# Design review: a nanobody against a DUF1844 domain-containing protein

The starting design is a 120-residue nanobody (VHH) modelled against a helical surface of a DUF1844 domain-containing protein from an Actinomycetes bacterium.

Target sequence: MTNIEETPQDEPFADGDEVDALRRELADADPGVVISNHCYGLFELAAVYLSEMPPRLNAAQVAIDALAALVETMGDRLGEAQVPLNEALAQLRLAWVQLSAVPSPDPKSGAATEGTSEVAPD

Starting design: QVQLQESGGGLVQPGGSLRLSCAASGSFLGIYDVGWYRQAPGKQREQVATITSGGSTNYADSVKGRFTISRDNAKNTVYLQMNSLKPEDTAVYYCNAVLTVGDIKLYESWGQGTQVTVSS

This is the structural model for those sequences.
């Protein structure tokens, strides 16, 4: 008798469905751990913007602001990631300030290609 | 956060070859500068080979011409191909990933290492 469709305990996909297992692993993950991984993504995004030539200071500030908001709001709910994420945020802010304070030794950076635009090295 | 796992170490005869792998999880390794370092017993850890996020490579004189560092961003992995191995290459090999902006180091991660032993 195959009355197993109401009780999924014995149906054929219980042990072999790796896709469902991966989805459940994510759903069962600690939200603090999941959010901390997203925070590291924002950290890396900010670093990418700061690494542009010339640095994209305004874009980096957007990513830094988003990271800061998450880190501040989550606080100790980030668990073990709280301290390293605050350190990462501090390093991003330091890098942003240092890049914004770099004098413009390149005469072409002073060229008014658009005249009113914010120069990259603020 | 970047988690690095080395593999491919082992015991090999002099003149042999090994390929070390440094696989990353939790982040895209392609934005990192990656290096292979080694430490033999009683010695300081030394740089072996590096590859920047832009693809530029650098090698220690002791391995130049025998070792090749390469990057496969689709597999999120950096390799060290080690040819013409010598007993002097015996060490624990460590993978290192560094995220920098200009001269500022924003983050650094190390793998746990893989043993390479070159002996007859």
């Amino acid at each position: 008798m195959t009355n197993i469709e109401e009780t999924p305990q014995d149906e054929p996909f219980a042990d072999g469905d790796e896709v469902d297992a991966l989805r459940r692993e994510l759903a069962d993950a600690d939200p603090g751990v999941v959010i901390s991984n997203h925070c590291y993504g924002l950290f890396e995004l900010a670093a990418v913007y700061l690494s542009e030539m010339p640095p994209r200071l305004n874009a980096a500030q957007v990513a830094i602001d988003a990271l800061a908001a998450l880190v501040e709001t989550m606080g100790d709910r980030l668990g073990e990631a709280q301290v390293p994420l605050n350190e990462a945020l501090a390093q991003l802010r330091l890098a942003w300030v240092q890049l914004s304070a770099v004098p413009s030794p390149d005469p072409k950076s002073g060229a008014a290609t658009e005249g009113t635009s914010e120069v990259a090295p603020d | 956060q970047v988690q690095l796992q080395e593999s491919g170490g082992g015991l090999v005869q002099p003149g042999g070859s090994l390929r070390l792998s440094c696989a990353a999880s939790g982040s895209f390794l392609g934005i990192y500068d990656v290096g292979w370092y080694r430490q033999a017993p009683g010695k300081q850890r030394e740089q072996v080979a590096t590859i920047t996020s832009g693809g530029s490579t650098n090698y220690a004189d002791s391995v130049k011409g025998r070792f090749t560092i390469s990057r496969d961003n689709a597999k999120n992995t950096v390799y060290l191909q080690m040819n013409s191995l010598k007993p002097e290459d015996t060490a624990v090999y460590y993978c290192n990933a560094v995220l920098t902006v200009g001269d500022i180091k924003l983050y650094e991660s190390w793998g746990q290492g893989t043993q390479v032993t070159v002996s007859s």

Residues are numbered sequentially along each chain, not by an antibody scheme. Every gain, loss and tie described here is a computed estimate, and the structures are likewise calculated rather than measured.

The binder's CDR1 loop sits over target Glu44. Its Ser27 and Tyr32 hydrogen bond to that glutamate, while its Ile31 lies against target Glu44 and Val48. In CDR3, binder Leu99, Val101 and Tyr107 cover target Phe43, Ala47 and Leu50 between them. Binder Ile104 meets a second helical stretch at target Ala95 and Gln98, and binder Leu106 bridges the two stretches. From the framework, binder Gln1 rests on target Tyr40.

## Y107F

Replacing binder Tyr107 in CDR3 with phenylalanine leaves predicted binding about the same. Either ring lies against target Phe43, which suggests that the tyrosine hydroxyl adds little here. The starting design remains the best so far.

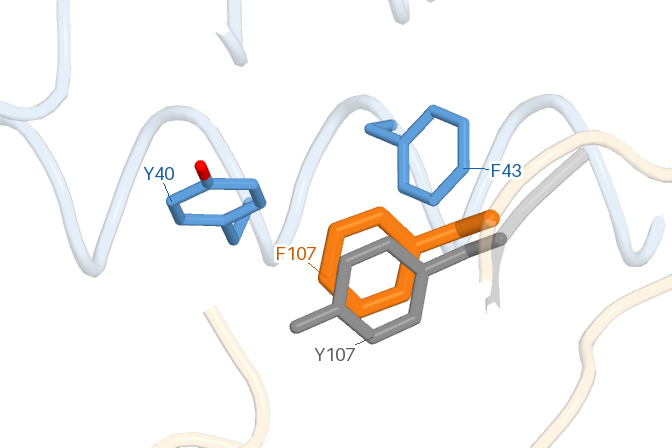
Y107F near target Tyr40 and Phe43, with the old side chain in gray, the new one in orange and target residues in blue. Each close-up shows one of several predicted models, with close polar atoms joined by dashes; the discussion ignores those that don't recur across predictions.

## Y32N+T100S

Changing binder Tyr32 in CDR1 to asparagine and Thr100 in CDR3 to serine is predicted to impair binding. Tyr32 both leans on target Glu44 and hydrogen bonds to it, whereas Thr100 only grazes target Ser51. The mutant cannot be placed reliably, so its contacts are unknown. Asparagine may be too short to do the tyrosine's job, although the two mutations are not tested apart. Neither is kept.

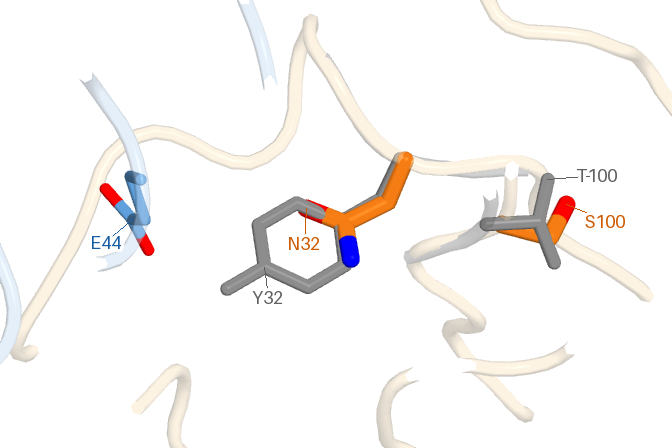
Y32N+T100S laid onto the earlier design's pose, with target Glu44.

## L99R

With arginine in place of binder Leu99 in CDR3, the mutant scores far below the starting design. The leucine covers target Phe43 and Ala47, and no dependable pose emerges once it is replaced. A long, charged side chain probably suits this nonpolar patch poorly, since burying a charge means giving up favorable interactions with water. Leucine stays.

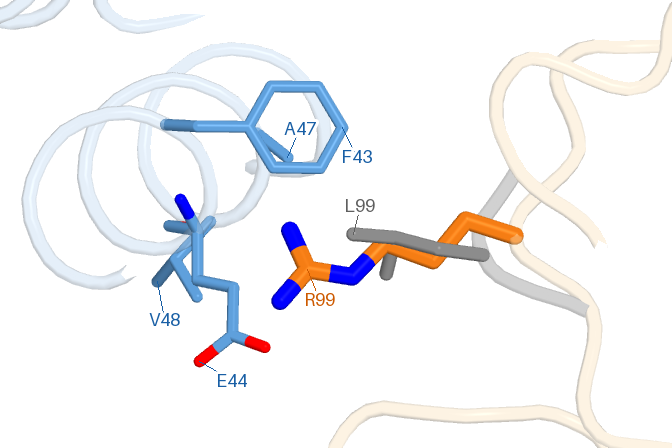
L99R overlaid on the earlier pose, beside target Phe43, Glu44, Ala47 and Val48.

## F28M

Swapping binder Phe28 in CDR1 for methionine is predicted to improve binding. The phenylalanine hardly reaches target Glu44, while Met28 makes a backbone hydrogen bond to it, and binder Ser27 gives up its own bond to that glutamate. Because the new bond comes from the main chain, the flexible methionine may act indirectly by letting the loop settle differently. This mutant becomes the best design so far.

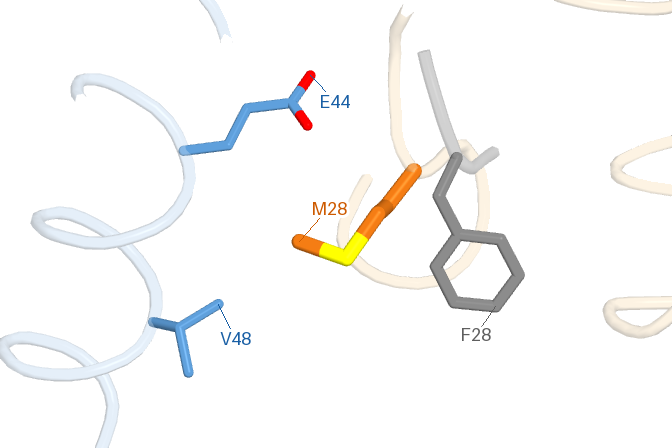
F28M with target Glu44 and Val48.

## T100I

Isoleucine at binder position 100 in CDR3 has no clear predicted effect. The threonine's marginal contact with target Ser51 disappears, and the isoleucine finds no lasting partner. The extra hydrophobic surface apparently has nothing on the target to cover, and Thr100 is retained.

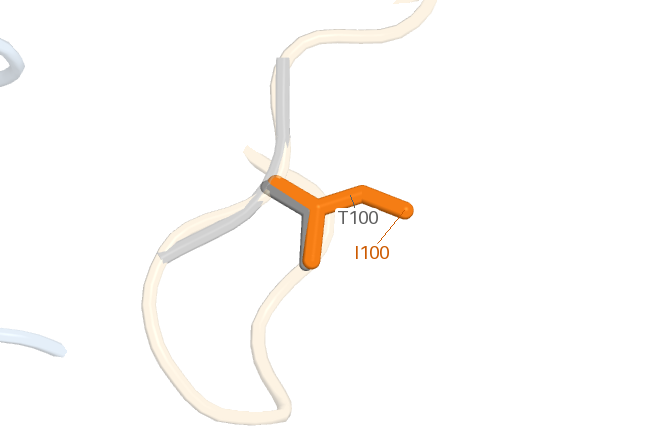
T100I, with no target residue close enough to be drawn.

## Y107W

Enlarging binder Tyr107 to tryptophan is expected to help. In the best design so far, the tyrosine touches target Tyr40 and Phe43. Tryptophan keeps those contacts and extends to target Pro84 and Ala88, so its fused rings span both helical stretches. Since removing the tyrosine hydroxyl makes little difference, the larger ring surface is the likely source of the gain. Y107W is carried forward alongside F28M.

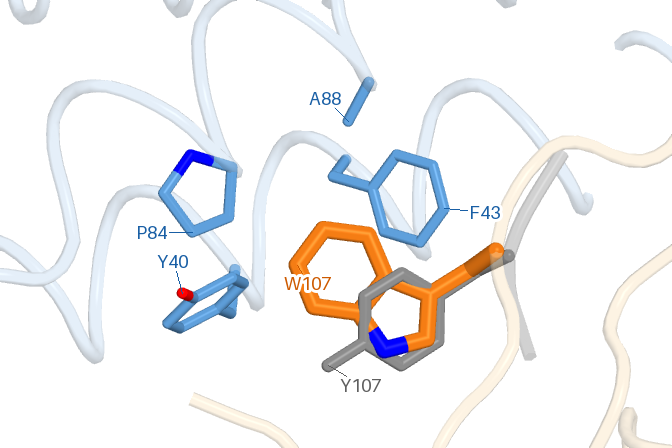
Y107W among target Tyr40, Phe43, Pro84 and Ala88.

## K105T+W107F

When binder Lys105 becomes threonine and Trp107 becomes phenylalanine, both in CDR3, the predicted effect is negative. Position 105 keeps its hydrogen bond to target Gln91, which is made through the backbone. Phe107, however, holds only target Phe43 and loses target Tyr40, Pro84 and Ala88. The contacts point to the smaller ring as the cause, though a cost from removing the lysine cannot be excluded. The pair is dropped.

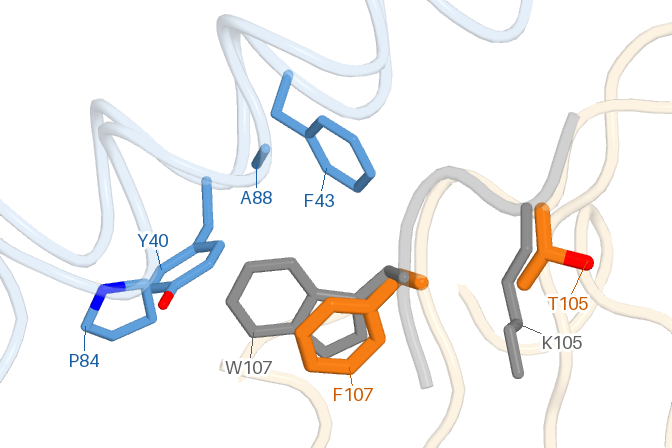
K105T+W107F with target Tyr40, Phe43, Pro84 and Ala88.

## I31N+W107G

Asparagine for binder Ile31 in CDR1, together with glycine for Trp107 in CDR3, sharply reduces predicted binding. The mutant has no trustworthy bound model, but the earlier contacts suggest a problem in each loop. A polar amide replaces the hydrocarbon lying on target Glu44 and Val48, and glycine removes the whole ring system that reaches from target Phe43 to Ala88. How the loss divides between them is unknown, and neither mutation is kept.

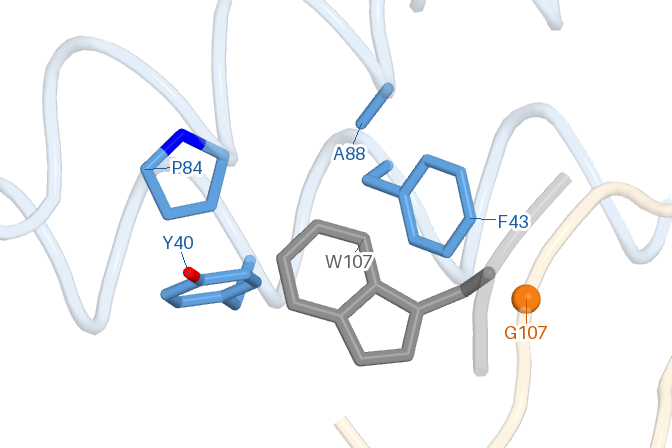
W107G with target Tyr40, Phe43, Pro84 and Ala88.

## L106Y

Mutating binder Leu106 in CDR3 to tyrosine is expected to hurt badly. The leucine sits between the helical stretches, against target Phe43, Ala47, Gln91 and Leu92, and the mutant's placement is uncertain. A plausible reading is that this enclosed site fits a branched aliphatic side chain but has no room for a longer, rigid ring with a polar tip. Leu106 is retained.

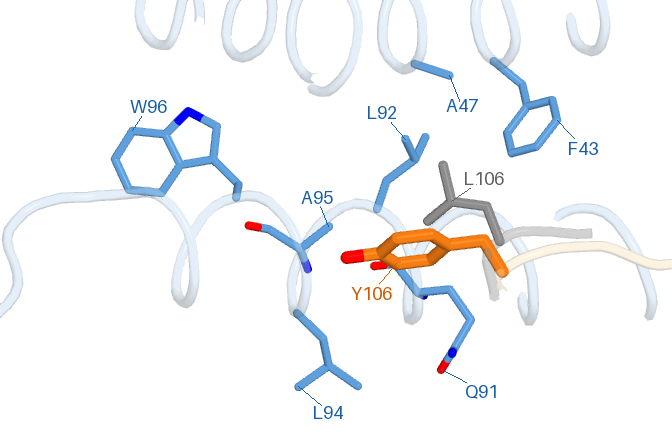
L106Y laid onto the earlier pose, amid target residues including Phe43, Ala47, Gln91 and Leu92.

## I31V+Y32F

A CDR1 mutant with valine for binder Ile31 and phenylalanine for Tyr32 scores far below the best design so far. Chemically the changes are small, just a methyl group and a hydroxyl. Yet valine offers less surface to target Glu44 and Val48, and the phenylalanine side chain cannot hydrogen bond to the glutamate. Either loss, or both, could be responsible, and there is no reliable pose to check them against. Both original residues stay.

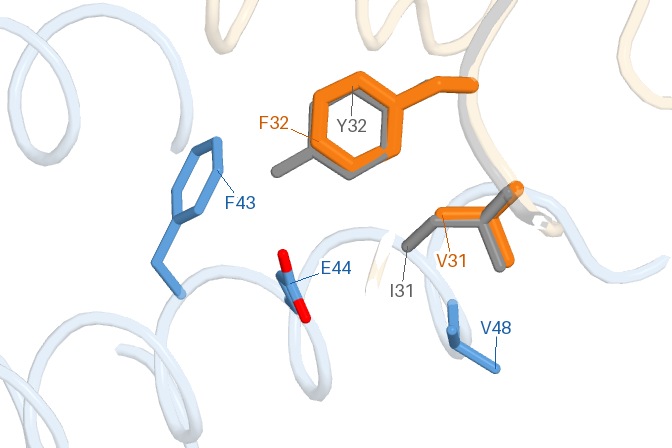
I31V+Y32F superimposed on the earlier pose, with target Phe43, Glu44 and Val48.

## I31S+D103V

Serine at binder position 31 in CDR1 and valine at position 103 in CDR3 are together predicted to impair binding severely. Binder Asp103 only brushes target Gln98, so the loss of Ile31 from target Glu44 and Val48 is the more obvious suspect. Still, the mutant's position on the target is unresolved, and the aspartate could matter for the shape of its loop. Neither mutation goes forward.

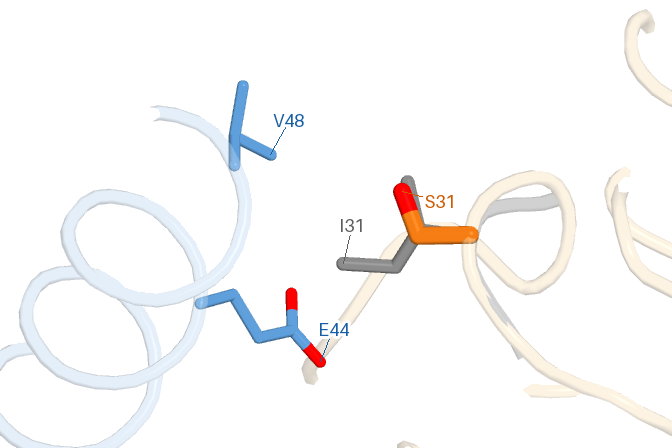
I31S overlaid on the earlier pose, next to target Glu44 and Val48.

## V101A+I104V

Shortening binder Val101 to alanine and Ile104 to valine, both in CDR3, improves predicted binding. Ala101 still reaches target Leu50. Val104 stays on target Leu94 and Ala95 but trades target Gln98 for Gln91. Meanwhile the unchanged binder Asp103 comes to rest against target Gln98 and gains a backbone hydrogen bond to it.

The smaller side chains may let this part of the loop seat more closely, though neither mutation can be credited alone. Both join F28M and Y107W in the best design so far.

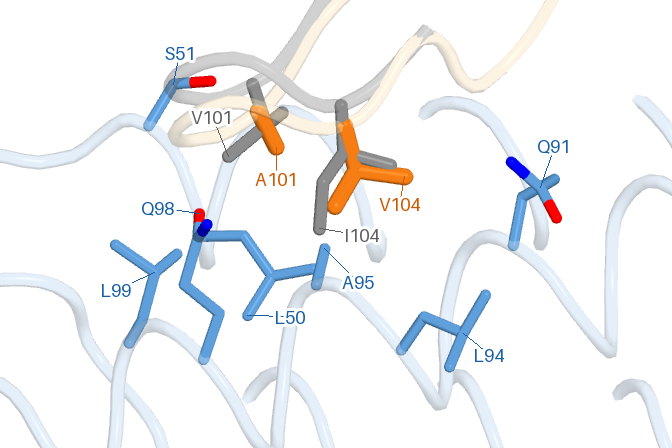
V101A+I104V with target residues including Leu50, Gln91, Leu94, Ala95 and Gln98.

## S27G+V98I

Glycine for binder Ser27 in CDR1, combined with isoleucine for binder Val98 in CDR3, has a positive predicted effect. The contacts do not explain it. Position 27 only skims target Glu44 before and after, and binder position 98 has no consistent target contact in either form. An effect on loop shape or on packing within the nanobody is possible. Both mutations are carried forward.

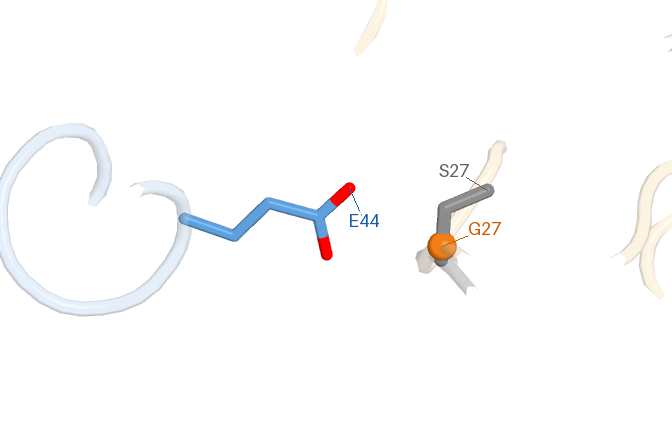
S27G near target Glu44.

## L99Y

Predicted binding is greatly reduced when binder Leu99 becomes tyrosine. The new residue stays against target Ala47 and hydrogen bonds to that residue's backbone and to target Ser51. However, it leaves target Phe43, and binder Ala101 loses its contact with target Leu50. The bulky ring may displace the neighboring part of CDR3, at a cost that the added hydrogen bonds do not repay. The mutation is set aside.

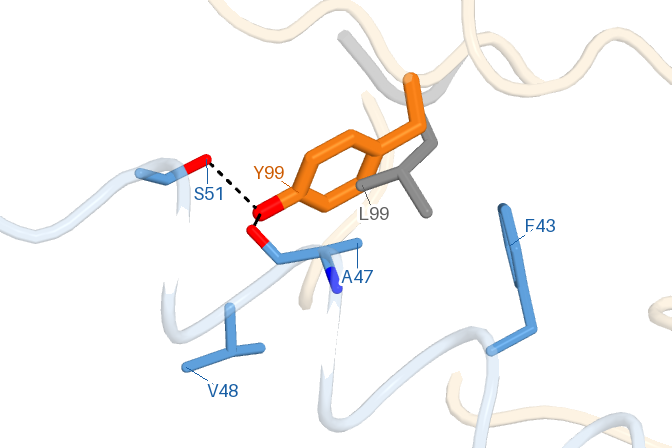
L99Y with target Phe43, Ala47, Val48 and Ser51.

## L99W+L106F

Replacing binder Leu99 with tryptophan and Leu106 with phenylalanine is expected to hurt a great deal. Both positions leave target Phe43 as the nanobody shifts. Trp99 lies against target Ala47, Leu50, Leu92 and Ala95 and hydrogen bonds to target Ser51, while Phe106 meets target Gln91, Leu94, Ala95 and Gln98. Binder Ala101 picks up the target's own Leu99, and binder Trp107 picks up target Glu87.

CDR1 fares worse in the new pose: binder Ile31 loses target Val48, and binder Tyr32 loses both its packing and its hydrogen bond with target Glu44. The larger rings appear to win CDR3 contacts by pulling CDR1 out of place. The pair is not kept.

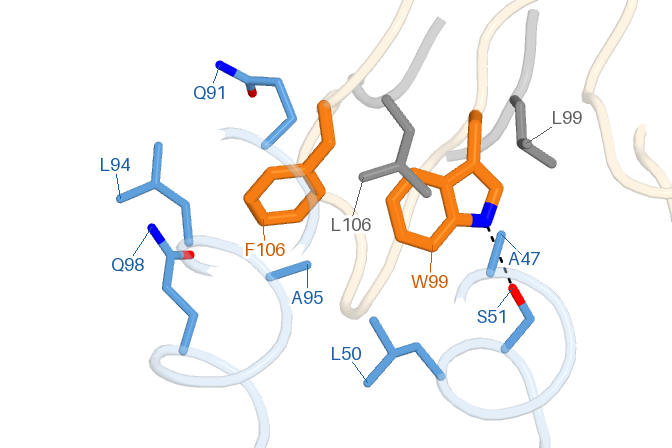
L99W+L106F with target Ala47, Leu50, Ser51, Gln91, Leu94, Ala95 and Gln98.

## L99I

Isoleucine in place of binder Leu99 leaves predicted binding essentially unchanged. It keeps target Ala47 but no longer touches target Phe43, so losing that contact is unlikely to be the whole reason the aromatic mutants fare poorly. Modest size and aliphatic character better account for all the results at this position. With no gain from the swap, leucine stays.

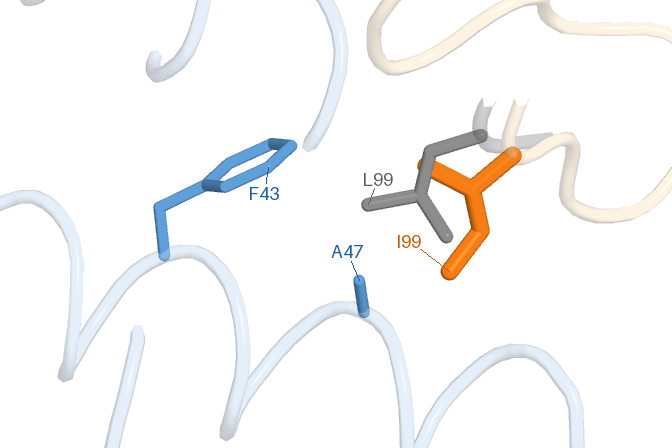
L99I beside target Phe43 and Ala47.

## The resulting design: S27G+F28M+V98I+V101A+I104V+Y107W

The best design overall carries these six mutations. Its predicted binding is far better than that of the starting design, and its interface is modelled with confidence.

Final design: QVQLQESGGGLVQPGGSLRLSCAASGGMLGIYDVGWYRQAPGKQREQVATITSGGSTNYADSVKGRFTISRDNAKNTVYLQMNSLKPEDTAVYYCNAILTAGDVKLWESWGQGTQVTVSS

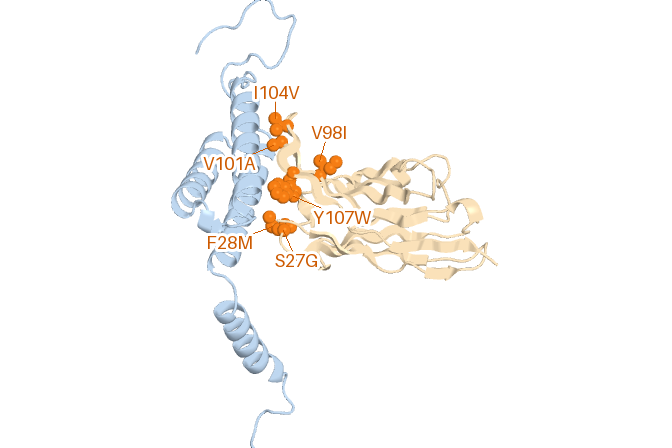
The whole final complex, with the target in pale blue, the binder in pale orange and the side chains that differ from the start as orange spheres.

## What this target wants from a binder

At the center of the interface, the predictions favor medium-sized aliphatic side chains: leucine or isoleucine at binder position 99 over target Ala47, and leucine at position 106 between target Phe43 and Leu92. A large aromatic is favored at binder position 107, where tryptophan reaches target Pro84 and Ala88 and the smaller rings do not.

Elsewhere in CDR3, they favor the compact pair Ala101 and Val104 against target Leu50, Gln91, Leu94 and Ala95. In that arrangement, binder Asp103 hydrogen bonds to target Gln98 and the backbone of binder Lys105 to target Gln91. Around target Glu44, the preferred CDR1 has Met28 bonding through its backbone, Ile31 supplying hydrophobic surface and Tyr32 offering a ring and a hydrogen bond. The case for Ile31 and Tyr32 rests on double mutants, as does the unexplained benefit of binder Gly27 with Ile98.

The predictions argue against arginine or bulky rings at binder position 99, aromatics at 106, a smaller residue at 107, and trimming the side chains at 31 and 32. They also caution against judging a mutant by its new contacts alone, since added hydrogen bonds and packing can come with much weaker predicted binding when other parts of the binder lose their hold.